# Mutating a nanobody against a Porphyromonas stress-response A/B barrel protein

The target was a stress-response A/B barrel domain-containing protein from Porphyromonas, and the sequence used may represent a single domain of it.

Target sequence: MIRHIVMFKLKEELSERDLTDIISRAKTELEALVPKIDVLRDLKVYTNVNPKEEYHFSLIADLDKFEDVEVYALHPDHMAIVTGLIKPNLAKRACVDIVV

The binder was a nanobody (VHH) of 114 residues, numbered here sequentially along the chain.

Starting nanobody: QVQLVETGGGLVQPGGSLRLSCTASGFDISLYIMTWYRQAPGKQRELVAVIGKSGNLANYTDSVRGRFTISRDNTKNMVYLQMNSLKPEDTAVYYCNVFEENSWGQGTQVTVSS

Computed backbone of the complex, before any changes:
């Protein structure tokens, strides 16, 4: 099984209210992808509670195999969230894909 | 330095064709999902097309599906957008971008007009 782990830093000009709203929407919309995307076994969004780290929230998704990560990434419902919500507000992203 | 440079835009009549090119420098595009976006005056940037790392998987926004084709040549570090059956509503500045990144070039202007 592949665990896809992504960390997101949002733009510094965003207010604390905007950050909270964006993260809440990201959690709701991204987690709702699980029944819509066949290769996606699970997806959870978590807020970073460590104030010393720059990343604001993370995504953890589980897939059967590494090739499924790209199928998930290019799925129309995922792309709509990325283009409409994540990318316009994004400053920095990091990702690892691990075998579990 | 990391750069994406778009070329191939121009003025074309409705029903015409254009081929856009994106030249990447400073990084290896074979490691990344690549995209084309466009921005019309007074509108937000919108996704046009996306292509997977190997070029075997692609997707499109509904308004261009069947008319536009995204492709890539990883050996030349390039991404392309073939635009056929162009319509006035395709008029925009077109940008290539790395799917996971939020860094934009100057873009290339496409104008579809009689």
């Amino acid at each position: 099984m592949i665990r896809h782990i992504v960390m997101f830093k949002l733009k510094e000009e965003l207010s604390e209210r905007d950050l909270t709203d964006i993260i809440s929407r990201a959690k709701t919309e991204l987690e709702a992808l699980v029944p819509k995307i066949d290769v996606l076994r699970d997806l959870k969004v978590y807020t970073n509670v460590n104030p010393k780290e720059e990343y604001h929230f993370s995504l953890i998704a589980d897939l059967d195999k590494f090739e499924d990560v790209e199928v998930y990434a290019l799925h129309p419902d995922h792309m709509a969230i990325v283009t409409g919500l994540i990318k316009p507000n994004l400053a920095k992203r990091a990702c690892v894909d691990i075998v579990v | 330095q990391v750069q994406l440079v778009e070329t191939g835009g121009g003025l074309v009549q409705p029903g015409g064709s254009l081929r856009l090119s994106c030249t990447a420098s400073g990084f290896d595009i074979s490691l990344y999902i690549m995209t084309w976006y466009r921005q019309a005056p007074g509108k937000q940037r919108e996704l046009v097309a996306v292509i997977g790392k190997s070029g075997n998987l692609a997707n499109y926004t509904d308004s261009v599906r069947g008319r536009f084709t995204i492709s890539r040549d990883n050996t030349k570090n390039m991404v392309y957008l073939q635009m056929n059956s162009l319509k006035p509503e395709d008029t925009a500045v077109y940008y290539c971008n790395v799917f996971e990144e939020n860094s934009w070039g100057q873009g290339t202007q496409v104008t579809v007009s009689s």

The site was mostly helical, running from target E70 to K87, with L90 in a loop and R93 on a strand. In the starting model, the nanobody's CDR2 lay against target E70, V71, L74 and M79, while CDR3 met H78, V82, K87, L90 and R93. Binder I33 in CDR1 touched L74, and framework residues Y37, L47 and W104 together covered target M79, T83 and K87.

Each candidate was built from the incumbent, the best design up to that point, and judged against it. All structures and effects came from computing and comparing modelled interfaces, and none was measured.

## 1. E100V+N102W

In CDR3, binder E100 rested against target R93, while N102 touched K87 and hydrogen-bonded to the backbone of K87 and L90. Predicted affinity fell with this pair of mutations. The candidate could not be placed reliably on the target, so its contacts were unknown and neither mutation could be singled out.

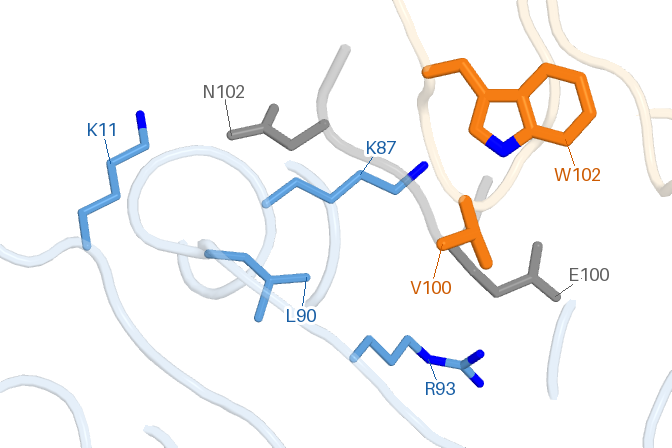
E100V+N102W near target K11, K87, L90 and R93, with old side chains gray, new ones orange and target residues blue. Only one of the repeated predictions is pictured each time, with dashes for its possible hydrogen bonds; the text follows the consensus of the predictions, so the two can differ.

## 2. L57Y+V98D

Binder L57 in CDR2 lay against target E70, V71 and L74, and V98 in CDR3 made a backbone hydrogen bond to K87. Replacing both was expected to hurt severely. No trustworthy complex emerged, leaving open whether the larger ring, the new charge or both were responsible.

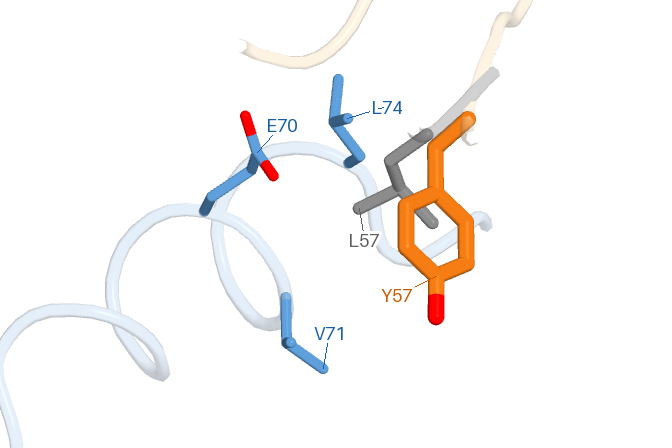
L57Y beside target E70, V71 and L74.

## 3. G52P+E101L

Binder G52 in CDR2 only grazed target E70 and L74, and the backbone of E101 in CDR3 bonded to K87. Predicted affinity fell steeply, and the binding geometry was again uncertain. Proline restricts a backbone that glycine leaves flexible and may have distorted CDR2, although E101L could also have contributed.

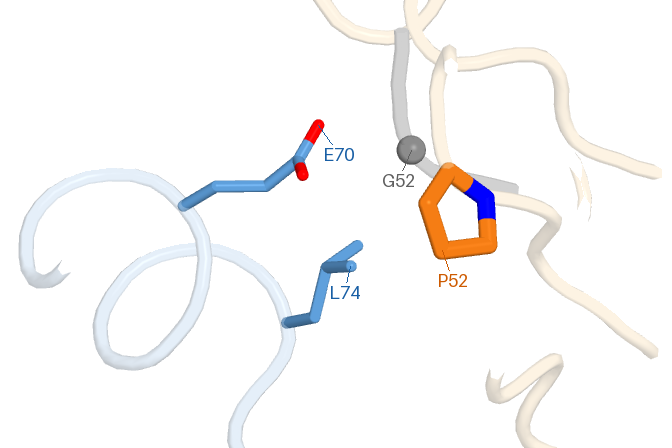
G52P with target E70 and L74.

## 4. F99W

The ring of binder F99 sat against target H78 and V82, with its backbone bonded to K87. Tryptophan left predicted affinity essentially unchanged. It kept V82 and the backbone bond but traded H78 for M79 and T83, while binder N97 and V98 lost their hydrogen bonds to K87. The gains and losses may have cancelled, and the incumbent stayed.

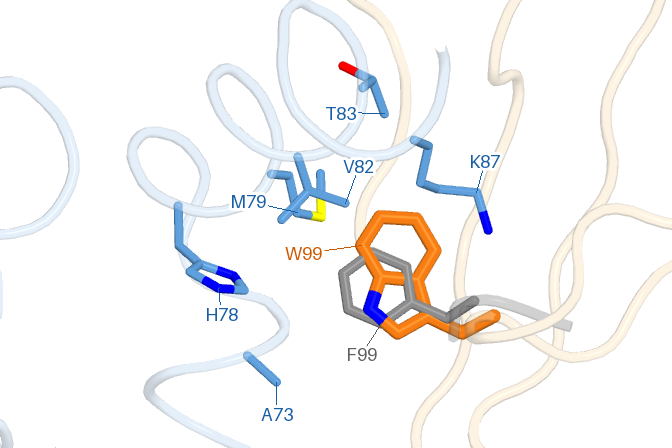
F99W among target A73, H78, M79, V82, T83 and K87.

## 5. K53N+A58L

In CDR2, binder K53 made a backbone hydrogen bond to target E70, and A58 lay at the fringe of L74. The pair was expected neither to help nor to hurt. N53 preserved the backbone bond, which needs no particular side chain, and L58 remained peripheral. Binder N59 lost its bond to the L74 backbone, and the candidate was set aside.

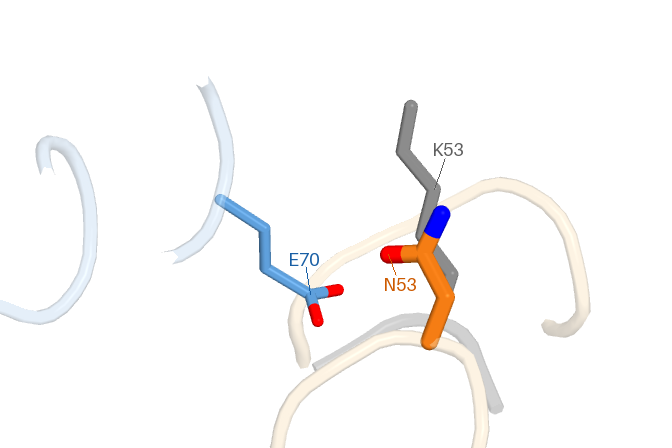
K53N next to target E70.

## 6. K53R+E100Y

Binder K53 held target E70 only through a backbone bond, and E100 touched only R93. Predicted affinity rose, making this candidate the incumbent. R53 added a salt bridge to E70, and Y100 reached V82 as well as R93, although binder F99 lost contact with H78. Either the charge pairing or the ring's broader nonpolar surface could have accounted for the gain.

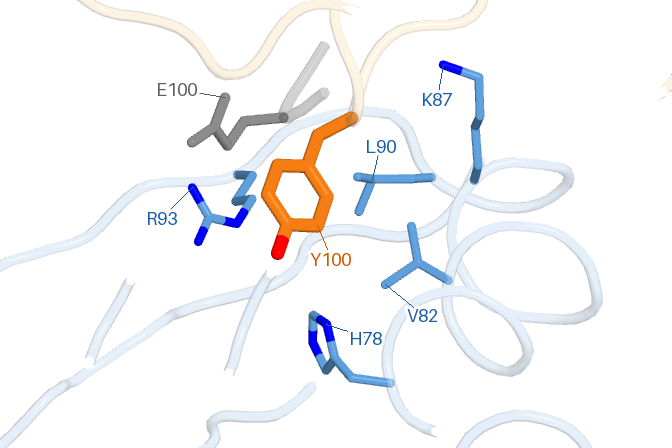
E100Y with target H78, V82, K87, L90 and R93.

## 7. Y100F

Binder Y100 spanned target V82 and R93. Removing its hydroxyl made no appreciable difference to predicted affinity. Phenylalanine touched the same residues, suggesting that the ring did the work at this position. Tyrosine was retained.

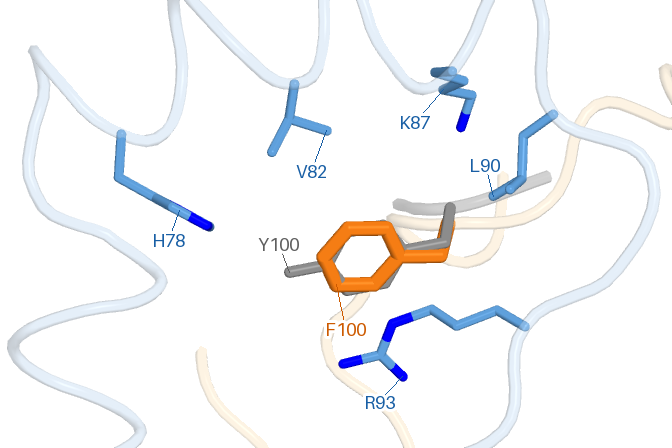
Y100F with target H78, V82, K87, L90 and R93.

## 8. L57F+E101G

Binder L57 covered target E70, V71 and L74, while E101 bonded to K87 through its backbone. Together the mutations were expected to hurt. F57 only brushed the leucine's former partners. G101 kept its bond, but binder N97 and V98 lost theirs to K87, even as Y37 gained one. A poorly seated ring, a looser CDR3 or both may have been the cause.

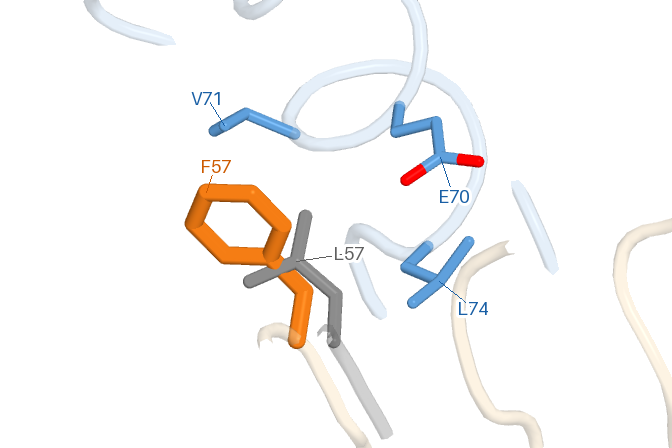
L57F beside target E70, V71 and L74.

## 9. G52S

Binder G52 made only marginal contact with target E70 and L74. With serine, predicted affinity rose, and the mutation was carried forward. S52 itself was just as marginal, so its direct contacts did not explain the gain. Elsewhere, binder F99 regained H78 and Y100 reached L90, while N59 left M79. The small side chain may have steadied CDR2 and subtly reseated the nanobody.

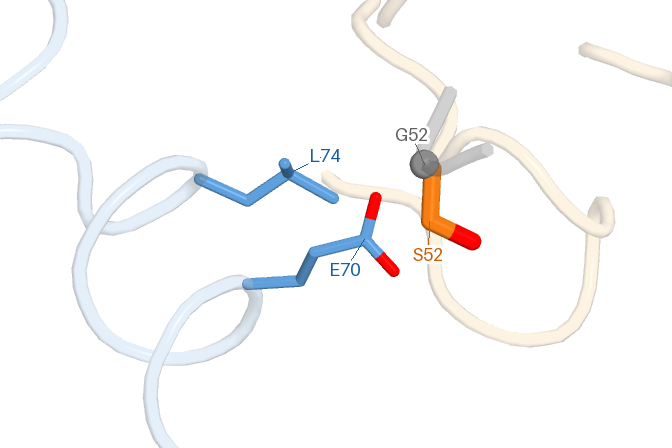
G52S with target E70 and L74.

## 10. L57Y

In the new incumbent, binder L57 rested on target E70 and V71. Tyrosine, this time introduced alone, lowered predicted affinity. Its ring met L74 but gave up both E70 and V71. As with the earlier phenylalanine, a flat aromatic group seemed to fit this part of the helix less well than branched leucine.

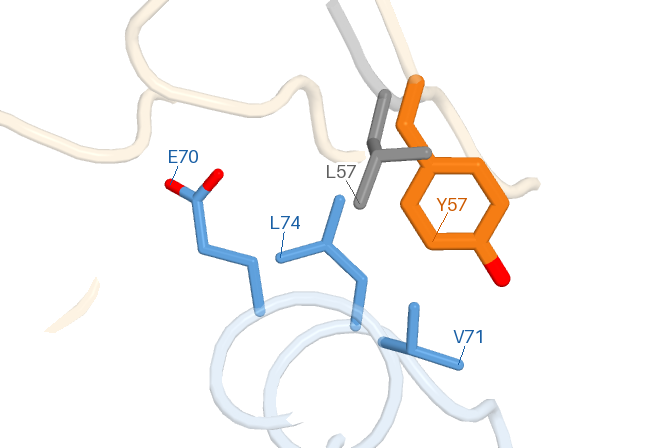
L57Y beside target E70, V71 and L74.

## 11. F99Y

Binder F99 lay against target H78, M79 and V82 and kept its backbone bond to K87. Adding a hydroxyl was expected to help, and the candidate became the incumbent. Y99 retained those contacts, touched A73, and formed hydrogen bonds to H78 and the A73 backbone. Its neighbour Y100 shifted from L90 to H78. The hydroxyl probably paid off because it found polar partners without dislodging the ring.

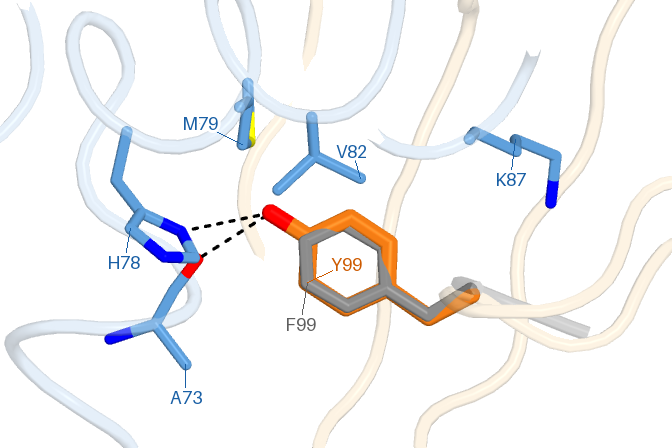
F99Y among target A73, H78, M79, V82 and K87.

## 12. L57Y+N102Y

Binder L57 touched target E70 and V71, and N102 leaned on K87. Predicted affinity fell sharply with tyrosine at both positions. Y57 again moved to L74, while Y102 left K87 for L90, A91 and K92, bonding to the A91 backbone. Hydrogen bonds from binder Y37 to T83 and from N59 to L74 disappeared. The fall exceeded that for L57Y alone, hinting that N102Y added a cost despite its new contacts, although the incumbents differed.

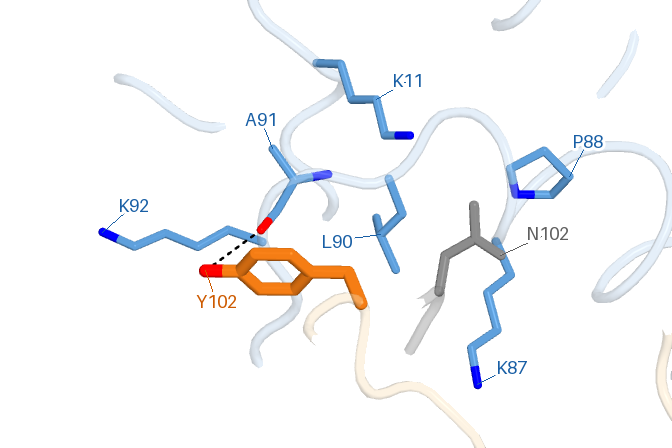
N102Y with target K11, K87, P88, L90, A91 and K92.

## 13. S52I

By this stage, binder S52 had settled against target E70. Isoleucine was expected to hurt badly. It touched both E70 and L74, while binder L57 shifted from E70 to L74. The contacts alone did not explain so large a loss, but a bulky, branched side chain may have crowded a space suited to serine.

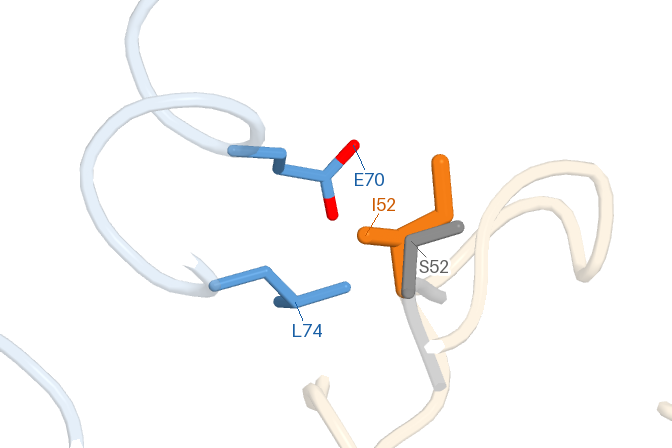
S52I with target E70 and L74.

## 14. V98I

Binder V98 engaged target K87 solely through its backbone. Predicted affinity held level with isoleucine, and the hydrogen bond persisted. The extra carbon apparently had no target surface to meet, and valine stayed.

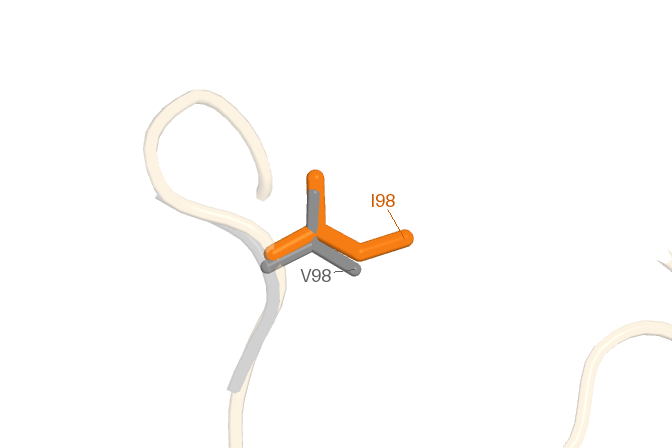
V98I, with no target residue near enough to be drawn.

## 15. R53S

Binder R53 lay against target E70, forming both a salt bridge and a backbone hydrogen bond. The exchange for serine was neutral for predicted affinity. S53 kept the backbone bond and replaced the salt bridge with another hydrogen bond to E70. A positive charge therefore seemed dispensable here, though arginine remained in the incumbent.

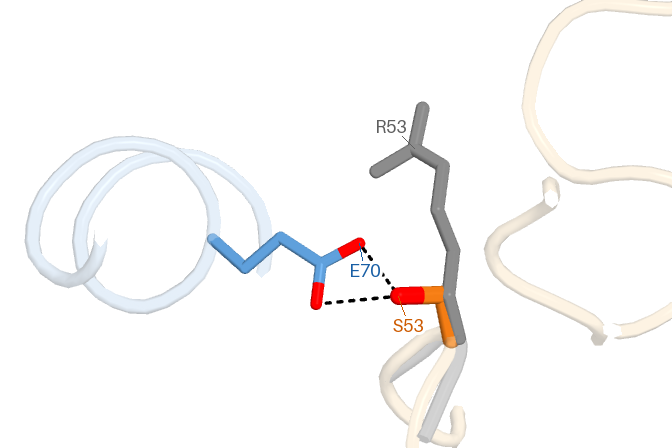
R53S next to target E70.

## 16. R53K+Y99F

This candidate restored the starting residues in place of binder R53, which paired with target E70, and Y99, which bonded to A73 and H78. Predicted affinity fell. K53 kept only its backbone bond, and F99 preserved the ring contacts but lost both hydroxyl bonds. Given the single mutations already tested at these positions, the missing hydroxyl was the likelier cause.

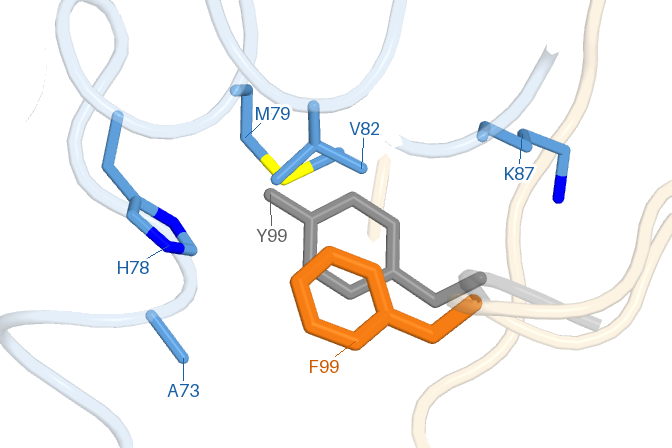
Y99F among target A73, H78, M79, V82 and K87.

## 17. S52Y+N102D

Binder S52 contacted target E70, and N102 contacted K87. This combination was expected to hurt greatly, and it yielded no dependable binding geometry. Crowding at position 52 would agree with the isoleucine result, but the effect of the aspartate could not be separated.

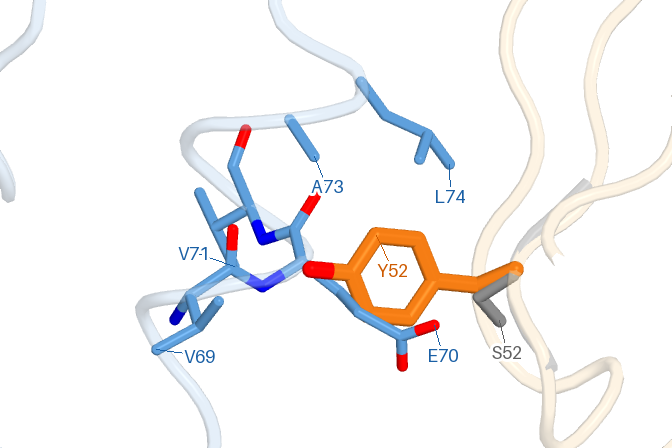
S52Y, laid onto the earlier design's pose, with target V69, E70, V71, A73 and L74.

## 18. Y100E

Binder Y100 lay across target H78, V82 and R93. Returning it to glutamate lowered predicted affinity. E100 touched only R93, and neighbouring Y99 lost its hydrogen bonds to A73 and H78. The ring thus appeared both to cover target surface and to support Y99, suggesting that E100Y had contributed to the gain in candidate 6.

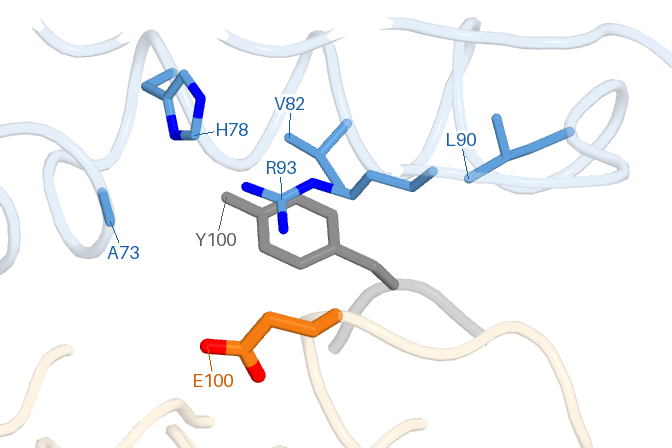
Y100E with target A73, H78, V82, L90 and R93.

## The final design and what the target favored

The best design was candidate 11, which carried G52S+K53R+F99Y+E100Y. Its predicted affinity was far above that of the starting nanobody, and its interface was modelled with confidence.

Final nanobody: QVQLVETGGGLVQPGGSLRLSCTASGFDISLYIMTWYRQAPGKQRELVAVISRSGNLANYTDSVRGRFTISRDNTKNMVYLQMNSLKPEDTAVYYCNVYYENSWGQGTQVTVSS

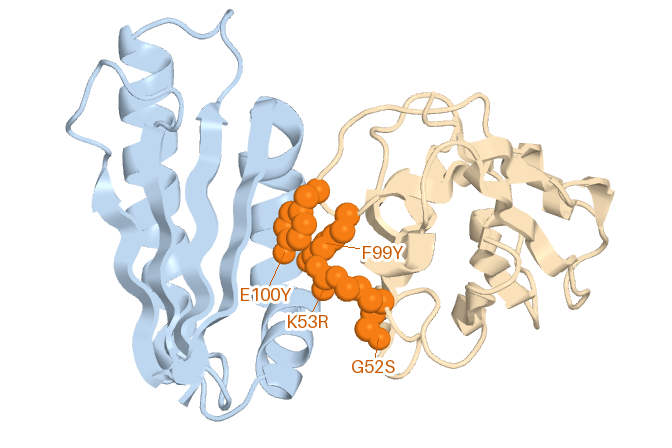
The final complex, with the target pale blue, the binder pale orange and side chains that differ from the start shown as orange spheres.

In CDR3, the predictions favored two adjacent aromatic residues. Binder position 99 did best with tyrosine, whose ring met target M79 and V82 and whose hydroxyl could reach A73 and H78. Position 100 favored a ring over glutamate against target V82 and R93, with tyrosine and phenylalanine comparable. Target K87 was held by hydrogen bonds from binder N97 and the backbones of V98 and E101, and was flanked by Y37, N102 and W104.

In CDR2, the predictions favored a small serine at binder position 52 and leucine at 57, against target E70 and V71. Position 53 was tolerant, keeping its backbone bond to E70 with every side chain tried. Binder I33, L47, V50 and N59 together covered target L74 and M79, but were never varied.

The predictions argued against bulk at position 52, aromatic rings at 57 and glutamate at 100. Every candidate that replaced N102 or E101 also fared worse, although each carried a second mutation, so the case for preserving those two residues was weaker.